A phenylalanine on the first helix of the hydrogenase maturation factor HypA, from Candidatus Verstraetearchaeota, lay beside the edge of a β-sheet. The starting design, an 89-residue minibinder, ran a strand and loop along this site and laid two helices against the target's helical face.

Target sequence: MHELSLAASVMDFLEGLSREQGFKKIEAVYIEIGGMTHIDPAQFRFSLKLVSQGTLAEGCKIYIKRKDPVLRCSSCGKEIKINLKDLGSMPLSFKCQYCGGELRVEKGRELLLKRVRGTRK

Starting binder sequence: DEVPLGNLSFDAYSRVSVEVDRQLIDLRVDVADGKVTDFAGAAREFERTMRRARREGMSAAAARVLRRLFAYLMRRAKIIAAGGDPDAQ

All structures and effects on binding were computed, each outcome reflecting a model's assessment of the interface and not a measurement. Every replacement was in the binder, and HypA residues are marked as "target".

## Step 1: E2D, F10I, D11Y

Binder E2 formed salt bridges with target R115 and R117, F10 packed against target S9, V10, F13 and L113, and D11 grazed target L6. Predicted binding was far weaker, and the starting design remained the running best. No reliable pose emerged. Losing the aromatic ring may have hurt, but the replacements could not be separated.

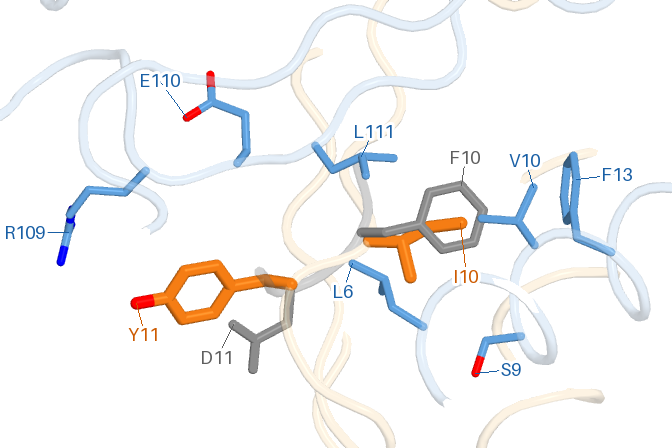
F10I and D11Y near target L6, V10 and F13, with old side chains gray, new ones orange and target residues blue. In every panel, a dashed line is a polar contact in that particular model; the text follows the consensus of the predictions, so the two can differ.

## Step 2: S9A, L69V

Binder S9 rested on target E110, and L69, in helix 3, on target L4 and L50. The modelled interaction got stronger, and both replacements were carried forward. A9 kept its contact, while V69 met target L50 and V51, and binder R64 gained a salt bridge to target E15. The shorter valine may have let the helix settle differently.

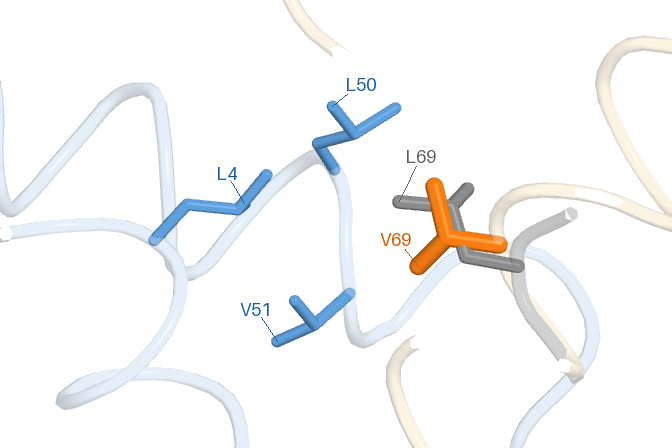
L69V with target L4, L50 and V51.

## Step 3: P4N, D21E, A62V

Binder P4 skimmed target K114 and R115, and A62 skimmed target S5, A8 and S9. D21, in helix 1, hydrogen-bonded to target S5 and the backbone of target L4. Predicted binding was stronger, making this the running best. N4 stayed peripheral, E21 kept only the bonds to target S5, and V62 packed on target S5 and S9. Valine plausibly filled space that alanine left open, though its effect was not isolated.

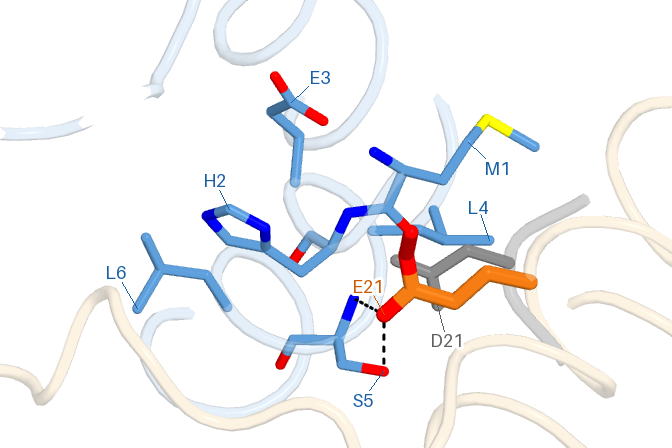
D21E beside target residues M1 to L6.

## Step 4: L8M, A32K

Binder L8 lay on target F13 and made a backbone hydrogen bond with target L113, whereas A32 had no lasting contact. Predicted binding was essentially unchanged, and neither replacement was kept. M8 reproduced leucine's contacts, as suits a similarly sized hydrophobic residue, and K32 stayed off the interface.

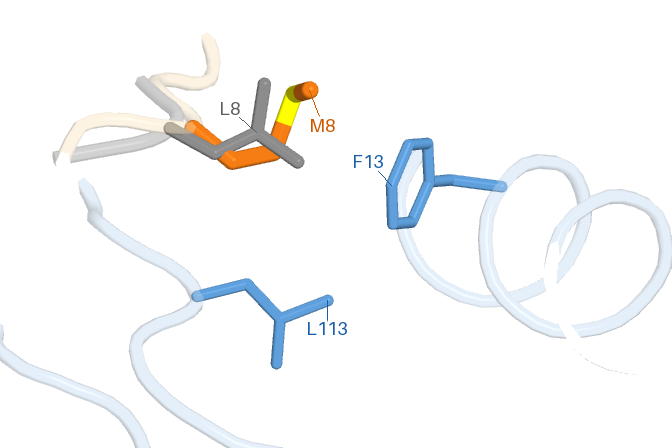
L8M with target F13 and L113.

## Step 5: L8M, V18E

The same replacement of binder L8, on target F13, was paired with one at V18, which made no stable contact. The modelled interaction held level, so the running best stood. M8 again stood in for leucine, and E18 only brushed target M1.

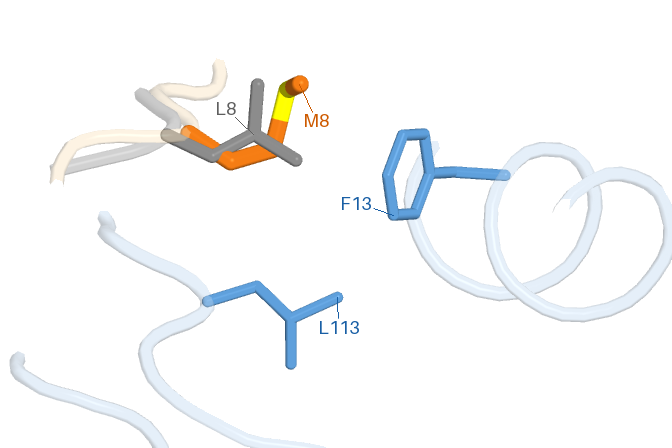
L8M beside target F13 and L113.

## Step 6: E2D, L24M, R68E

Binder E2 formed a salt bridge with target R115, L24 touched target L4, and R68 paired with target E15. Predicted binding became much weaker, and the variant was discarded. It could not be placed with confidence. R68E would set one acid against another, a possible cause among the three replacements.

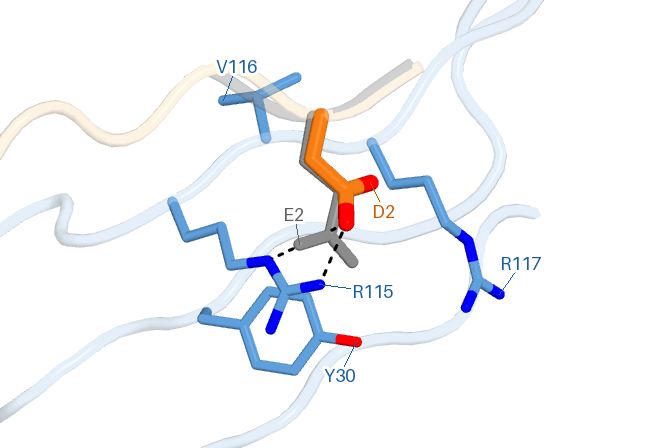
E2D with target Y30, R115 and R117.

## Step 7: L8M, V18E, L27M

Binder L8 packed on target F13, while V18 and L27 had no persistent partners. There was no appreciable change in predicted binding, and nothing was carried forward. M8 preserved the packing, E18 grazed target M1 and H2, and M27 remained out of contact.

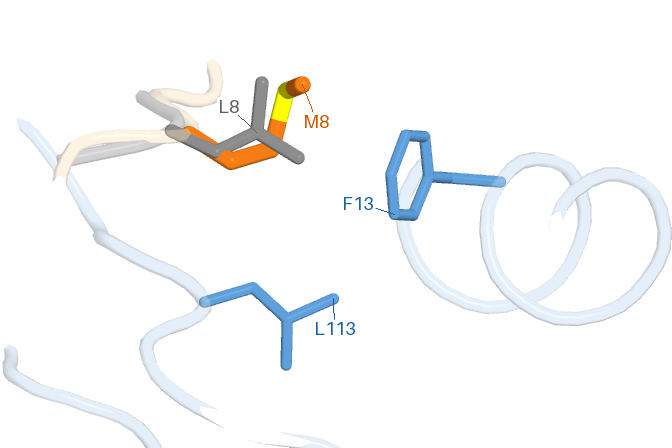
L8M next to target F13 and L113.

## Step 8: L8K, V62L, V65K

Binder L8 covered target F13, V62 sat on target S5 and S9, and V65 on target A8 and V51. The modelled interaction got far weaker, and the set was dropped. No dependable pose was found. Both lysines put charge at hydrophobic contacts, which was probably costly, and L62 may have added crowding.

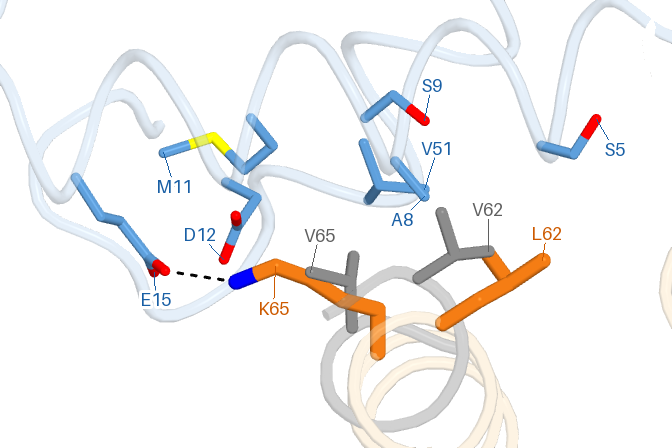
V65K and V62L among target S5, A8, S9 and V51.

## Step 9: D1S, Y13D, V65L

Binder D1 made a salt bridge with target R120. Y13 touched target R109 and bonded to the backbone of target M36, and V65 met target A8 and V51. Predicted binding was much weaker, leaving the running best in place. S1 only hydrogen-bonded to target R120, D13 traded tyrosine's contacts for a salt bridge with target R109, and L65 lay on target A8, M11 and D12. The new ion pair evidently did not offset the other changes.

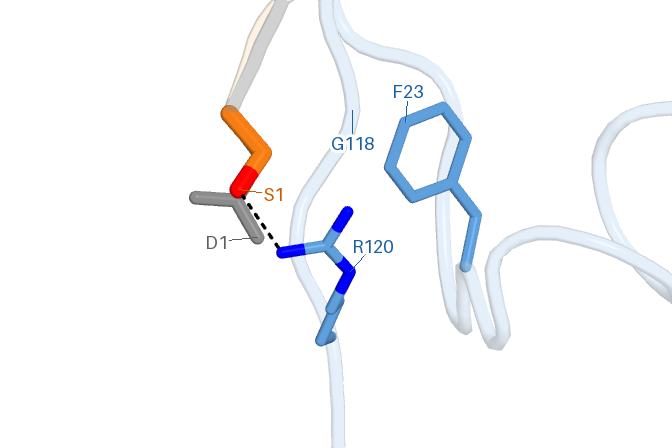
D1S with target F23, G118 and R120.

## Step 10: A12H, E21M, L66Y

Binder A12 packed on target T37 and I39, E21 hydrogen-bonded to target S5, and L66 packed on target L4 and A8. The result was a far weaker modelled interaction, and the variant was set aside. Its pose was uncertain. Methionine could not supply glutamate's hydrogen bonds, and the two new rings may have been too bulky.

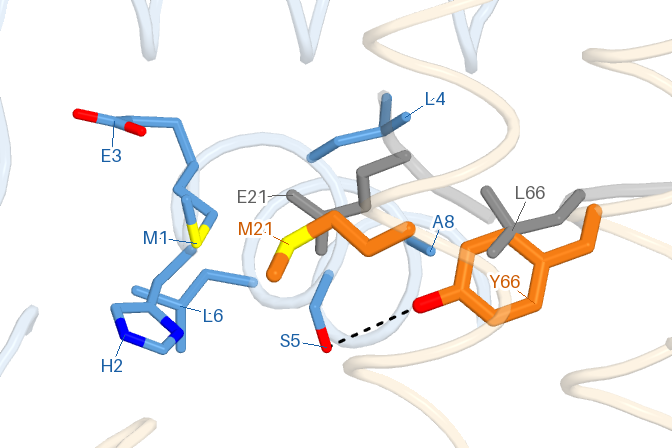
E21M and L66Y near target H2, L4, S5 and A8.

## Step 11: E2D, R64K, Y72E

Binder E2 paired with target R115, R64 paired with target D12 and E15, and Y72 lay on target L50 and Q53. Predicted binding was far weaker, so none was retained. D2 bridged both target R115 and R117, but K64 paired only with target D12, and E72 scarcely reached target Q53. The contacts pointed to losses along helix 3, although E2D could not be cleared.

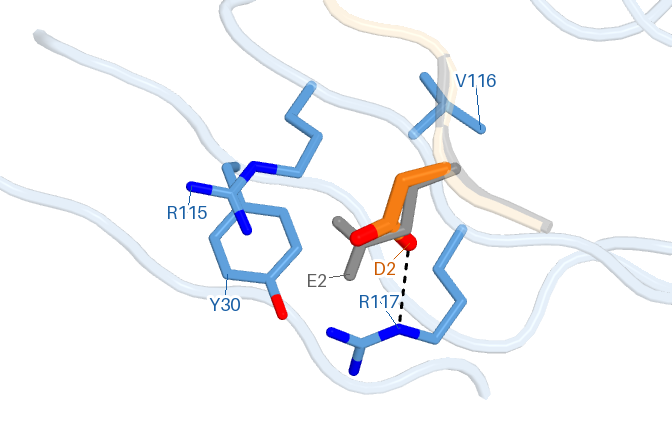
E2D beside target R115, V116 and R117.

## Step 12: L8M, A12P, R28L

Binder L8 touched target F13, and R28 touched target F46 and L50. A12 packed on target T37 and I39 and made a backbone hydrogen bond to target H2. The modelled interaction got stronger, and all three entered the running best. M8 kept its contacts, P12 kept the packing without the bond, and L28 met target L4 and L50. Binder S14 and V16 now engaged target H2. Since L8M had been neutral in other combinations, a stiffer loop or a better hydrophobic match at position 28 was the likelier cause.

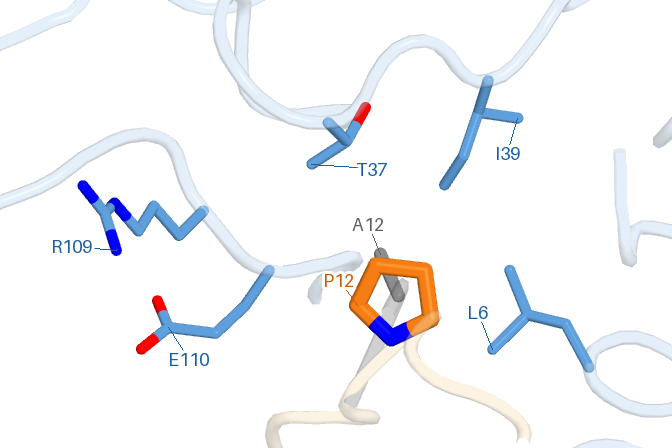
A12P with target T37, I39, R109 and E110.

## Step 13: L5A, S17H

Binder L5 packed against target F13, L17 and L113, while S17 skimmed target H2. Predicted binding stayed about level, and the pair was not adopted. A5 lost target F13 and L17 but kept its backbone bond to target K114, and H17 remained marginal. The backbone pairing may have mattered more here than the side chain.

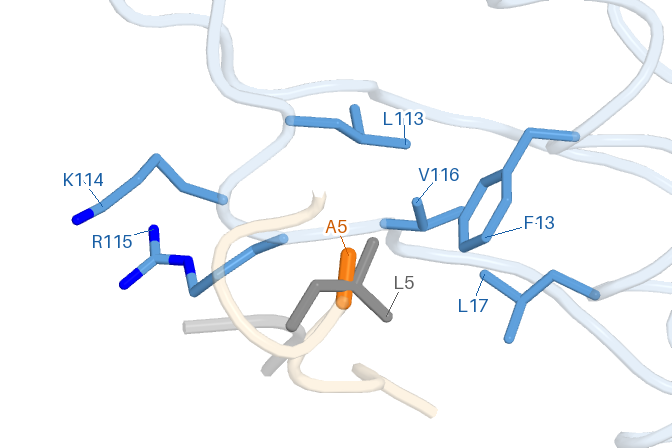
L5A with target F13, L17, L113 and K114.

## Step 14: V3I, A9S, F10Y

Binder V3 touched target Q21 and F23, A9 touched target E110, and F10 nestled among target S9, V10, F13, L111 and L113. The modelled interaction was much the same, and the running best was kept. I3 and S9 preserved their contacts. Y10 exchanged target F13 and L113 for target L6 while keeping its backbone bond to target L111, suggesting room for either ring.

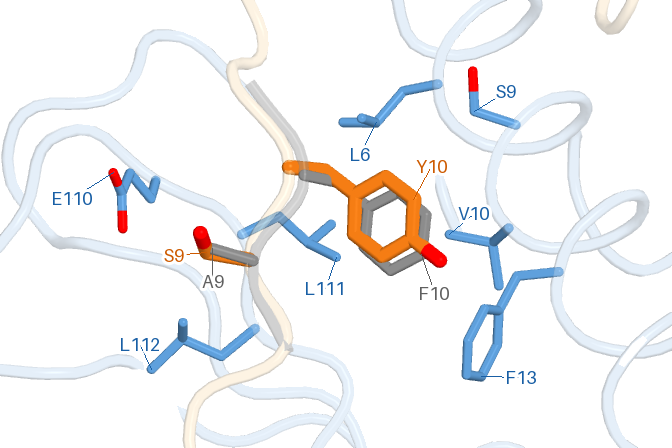
F10Y and A9S near target L6, V10, F13 and E110.

## Step 15: S14G, A61S

Binder S14 rested on target H2, and A61 on target D12. Neither was replaced in the running best, as predicted binding was effectively unchanged. G14 nearly lost touch with the histidine, implying a minor contact, and S61 remained against target D12.

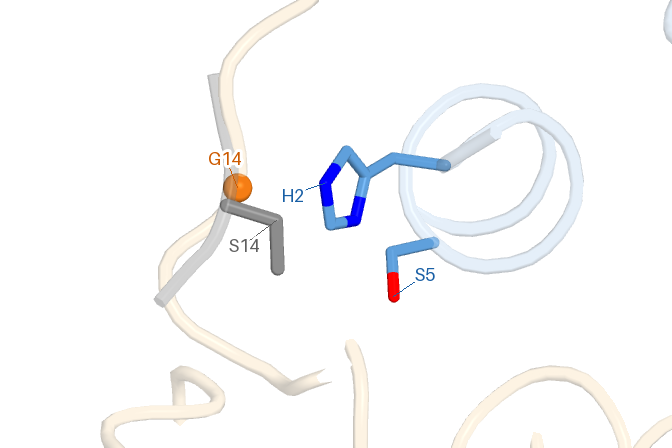
S14G with target H2 and S5.

## Step 16: E2K, L66Q

Binder E2 lay against target R115 and R117, and L66 against target L4 and A8. Predicted binding was much weaker, and both replacements were dropped. No credible pose resulted. Lysine would face two arginines and glutamine would bring a polar group into hydrophobic packing, so either could have been responsible.

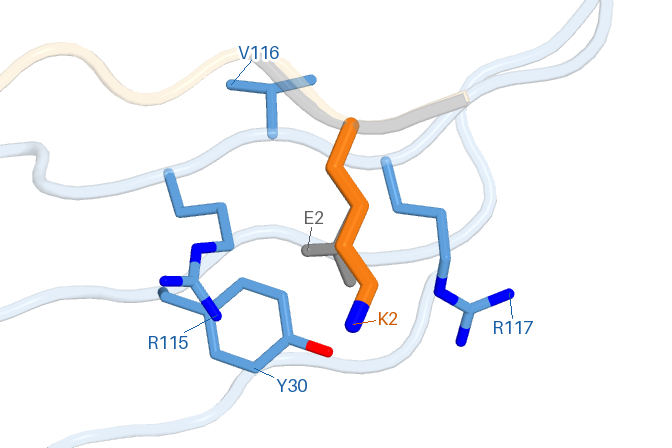
E2K with target Y30, R115 and R117.

## Step 17: M8Q, V16S, E21A

Binder M8 packed on target F13, the V16 backbone bonded to target H2, and E21 hydrogen-bonded to target H2 and S5. The modelled interaction got weaker, and the running best stood. Q8 still touched target F13, but S16 only grazed target S5 and A21 merely packed on target M1. Losing hydrogen bonds at the target's N-terminus was a likely cause.

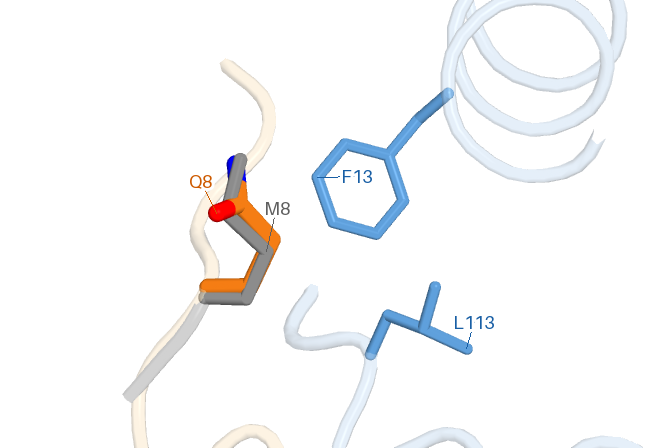
M8Q with target F13 and L113.

## Step 18: E21D, L28R, V62A

These replacements restored starting residues. Binder E21 bonded to target H2 and S5, L28 packed on target L4 and L50, and V62 on target S5, A8 and S9. Predicted binding was weaker, and the reversions were not kept. D21 still hydrogen-bonded to target S5, but R28 moved from target L4 to F46 and A62 made little contact. Poorer hydrophobic packing may explain the decline.

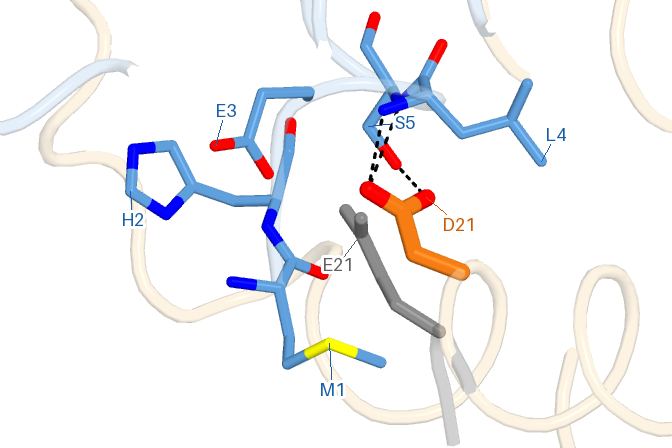
E21D beside target H2, L4 and S5.

## Step 19: L24A, I25M, V62E

Binder L24 grazed target L4, I25 packed on it, and V62 covered target S5, A8 and S9. The modelled interaction showed no real change, and the running best was retained. A24 stayed marginal, M25 extended to target F46, S47 and L50, and E62 kept valine's packing while hydrogen-bonding to target S9. The contacts did not explain why these additions brought no gain.

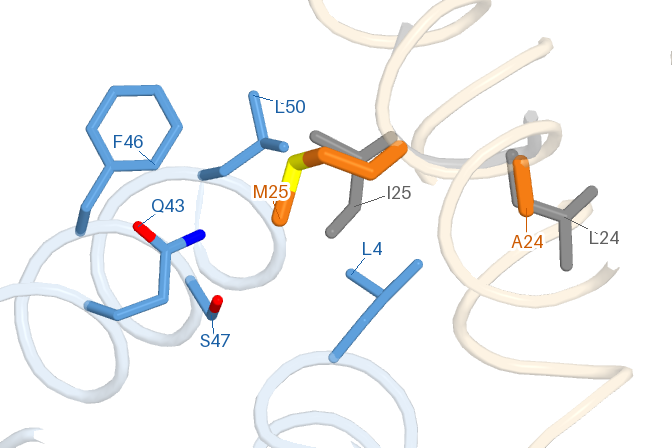
I25M and L24A near target L4, F46, S47 and L50.

## The final design and the target's preferences

The best design overall came from step 12 and carried P4N, L8M, S9A, A12P, D21E, R28L, A62V and L69V. Its predicted binding was far stronger than that of the start, with a confidently modelled interface.

Final binder sequence: DEVNLGNMAFDPYSRVSVEVERQLIDLLVDVADGKVTDFAGAAREFERTMRRARREGMSAAVARVLRRVFAYLMRRAKIIAAGGDPDAQ

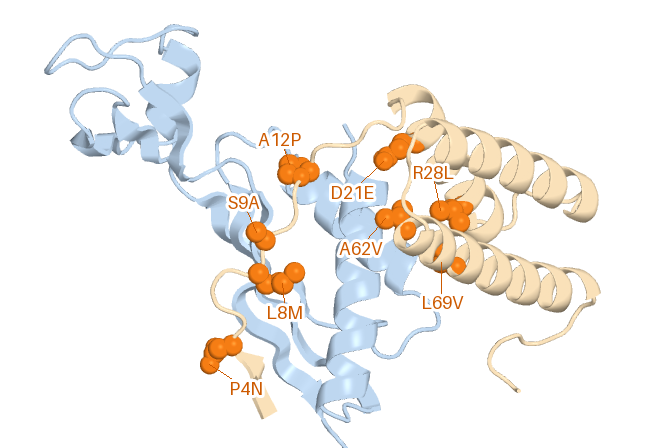
The final complex, with the target pale blue, the binder pale orange and side chains that differ from the start as orange spheres.

The predictions favored backbone pairing of binder positions 1, 3, 5, 8 and 10 with the target's sheet edge, with leucine or methionine at 8 and an aromatic ring at 10 near target F13. They favored D1 and E2 opposite the target's arginines, P12 on target T37 and I39, and E21 bonding to target H2 and S5. On the helical face, the preferred set was hydrophobic L28, V65, L66 and V69, a side chain larger than alanine at 62, R64 and R68 opposite target D12 and E15, and Y72 at the edge.

Because replacements came in groups, these preferences remained inferences. The predictions argued against reversing charge at 2 or 68, placing lysine at 8 or 65, removing the acid at 21, and introducing polar or bulky residues at 66. Every variant containing E2D also had far weaker predicted binding, although that replacement was never tried alone.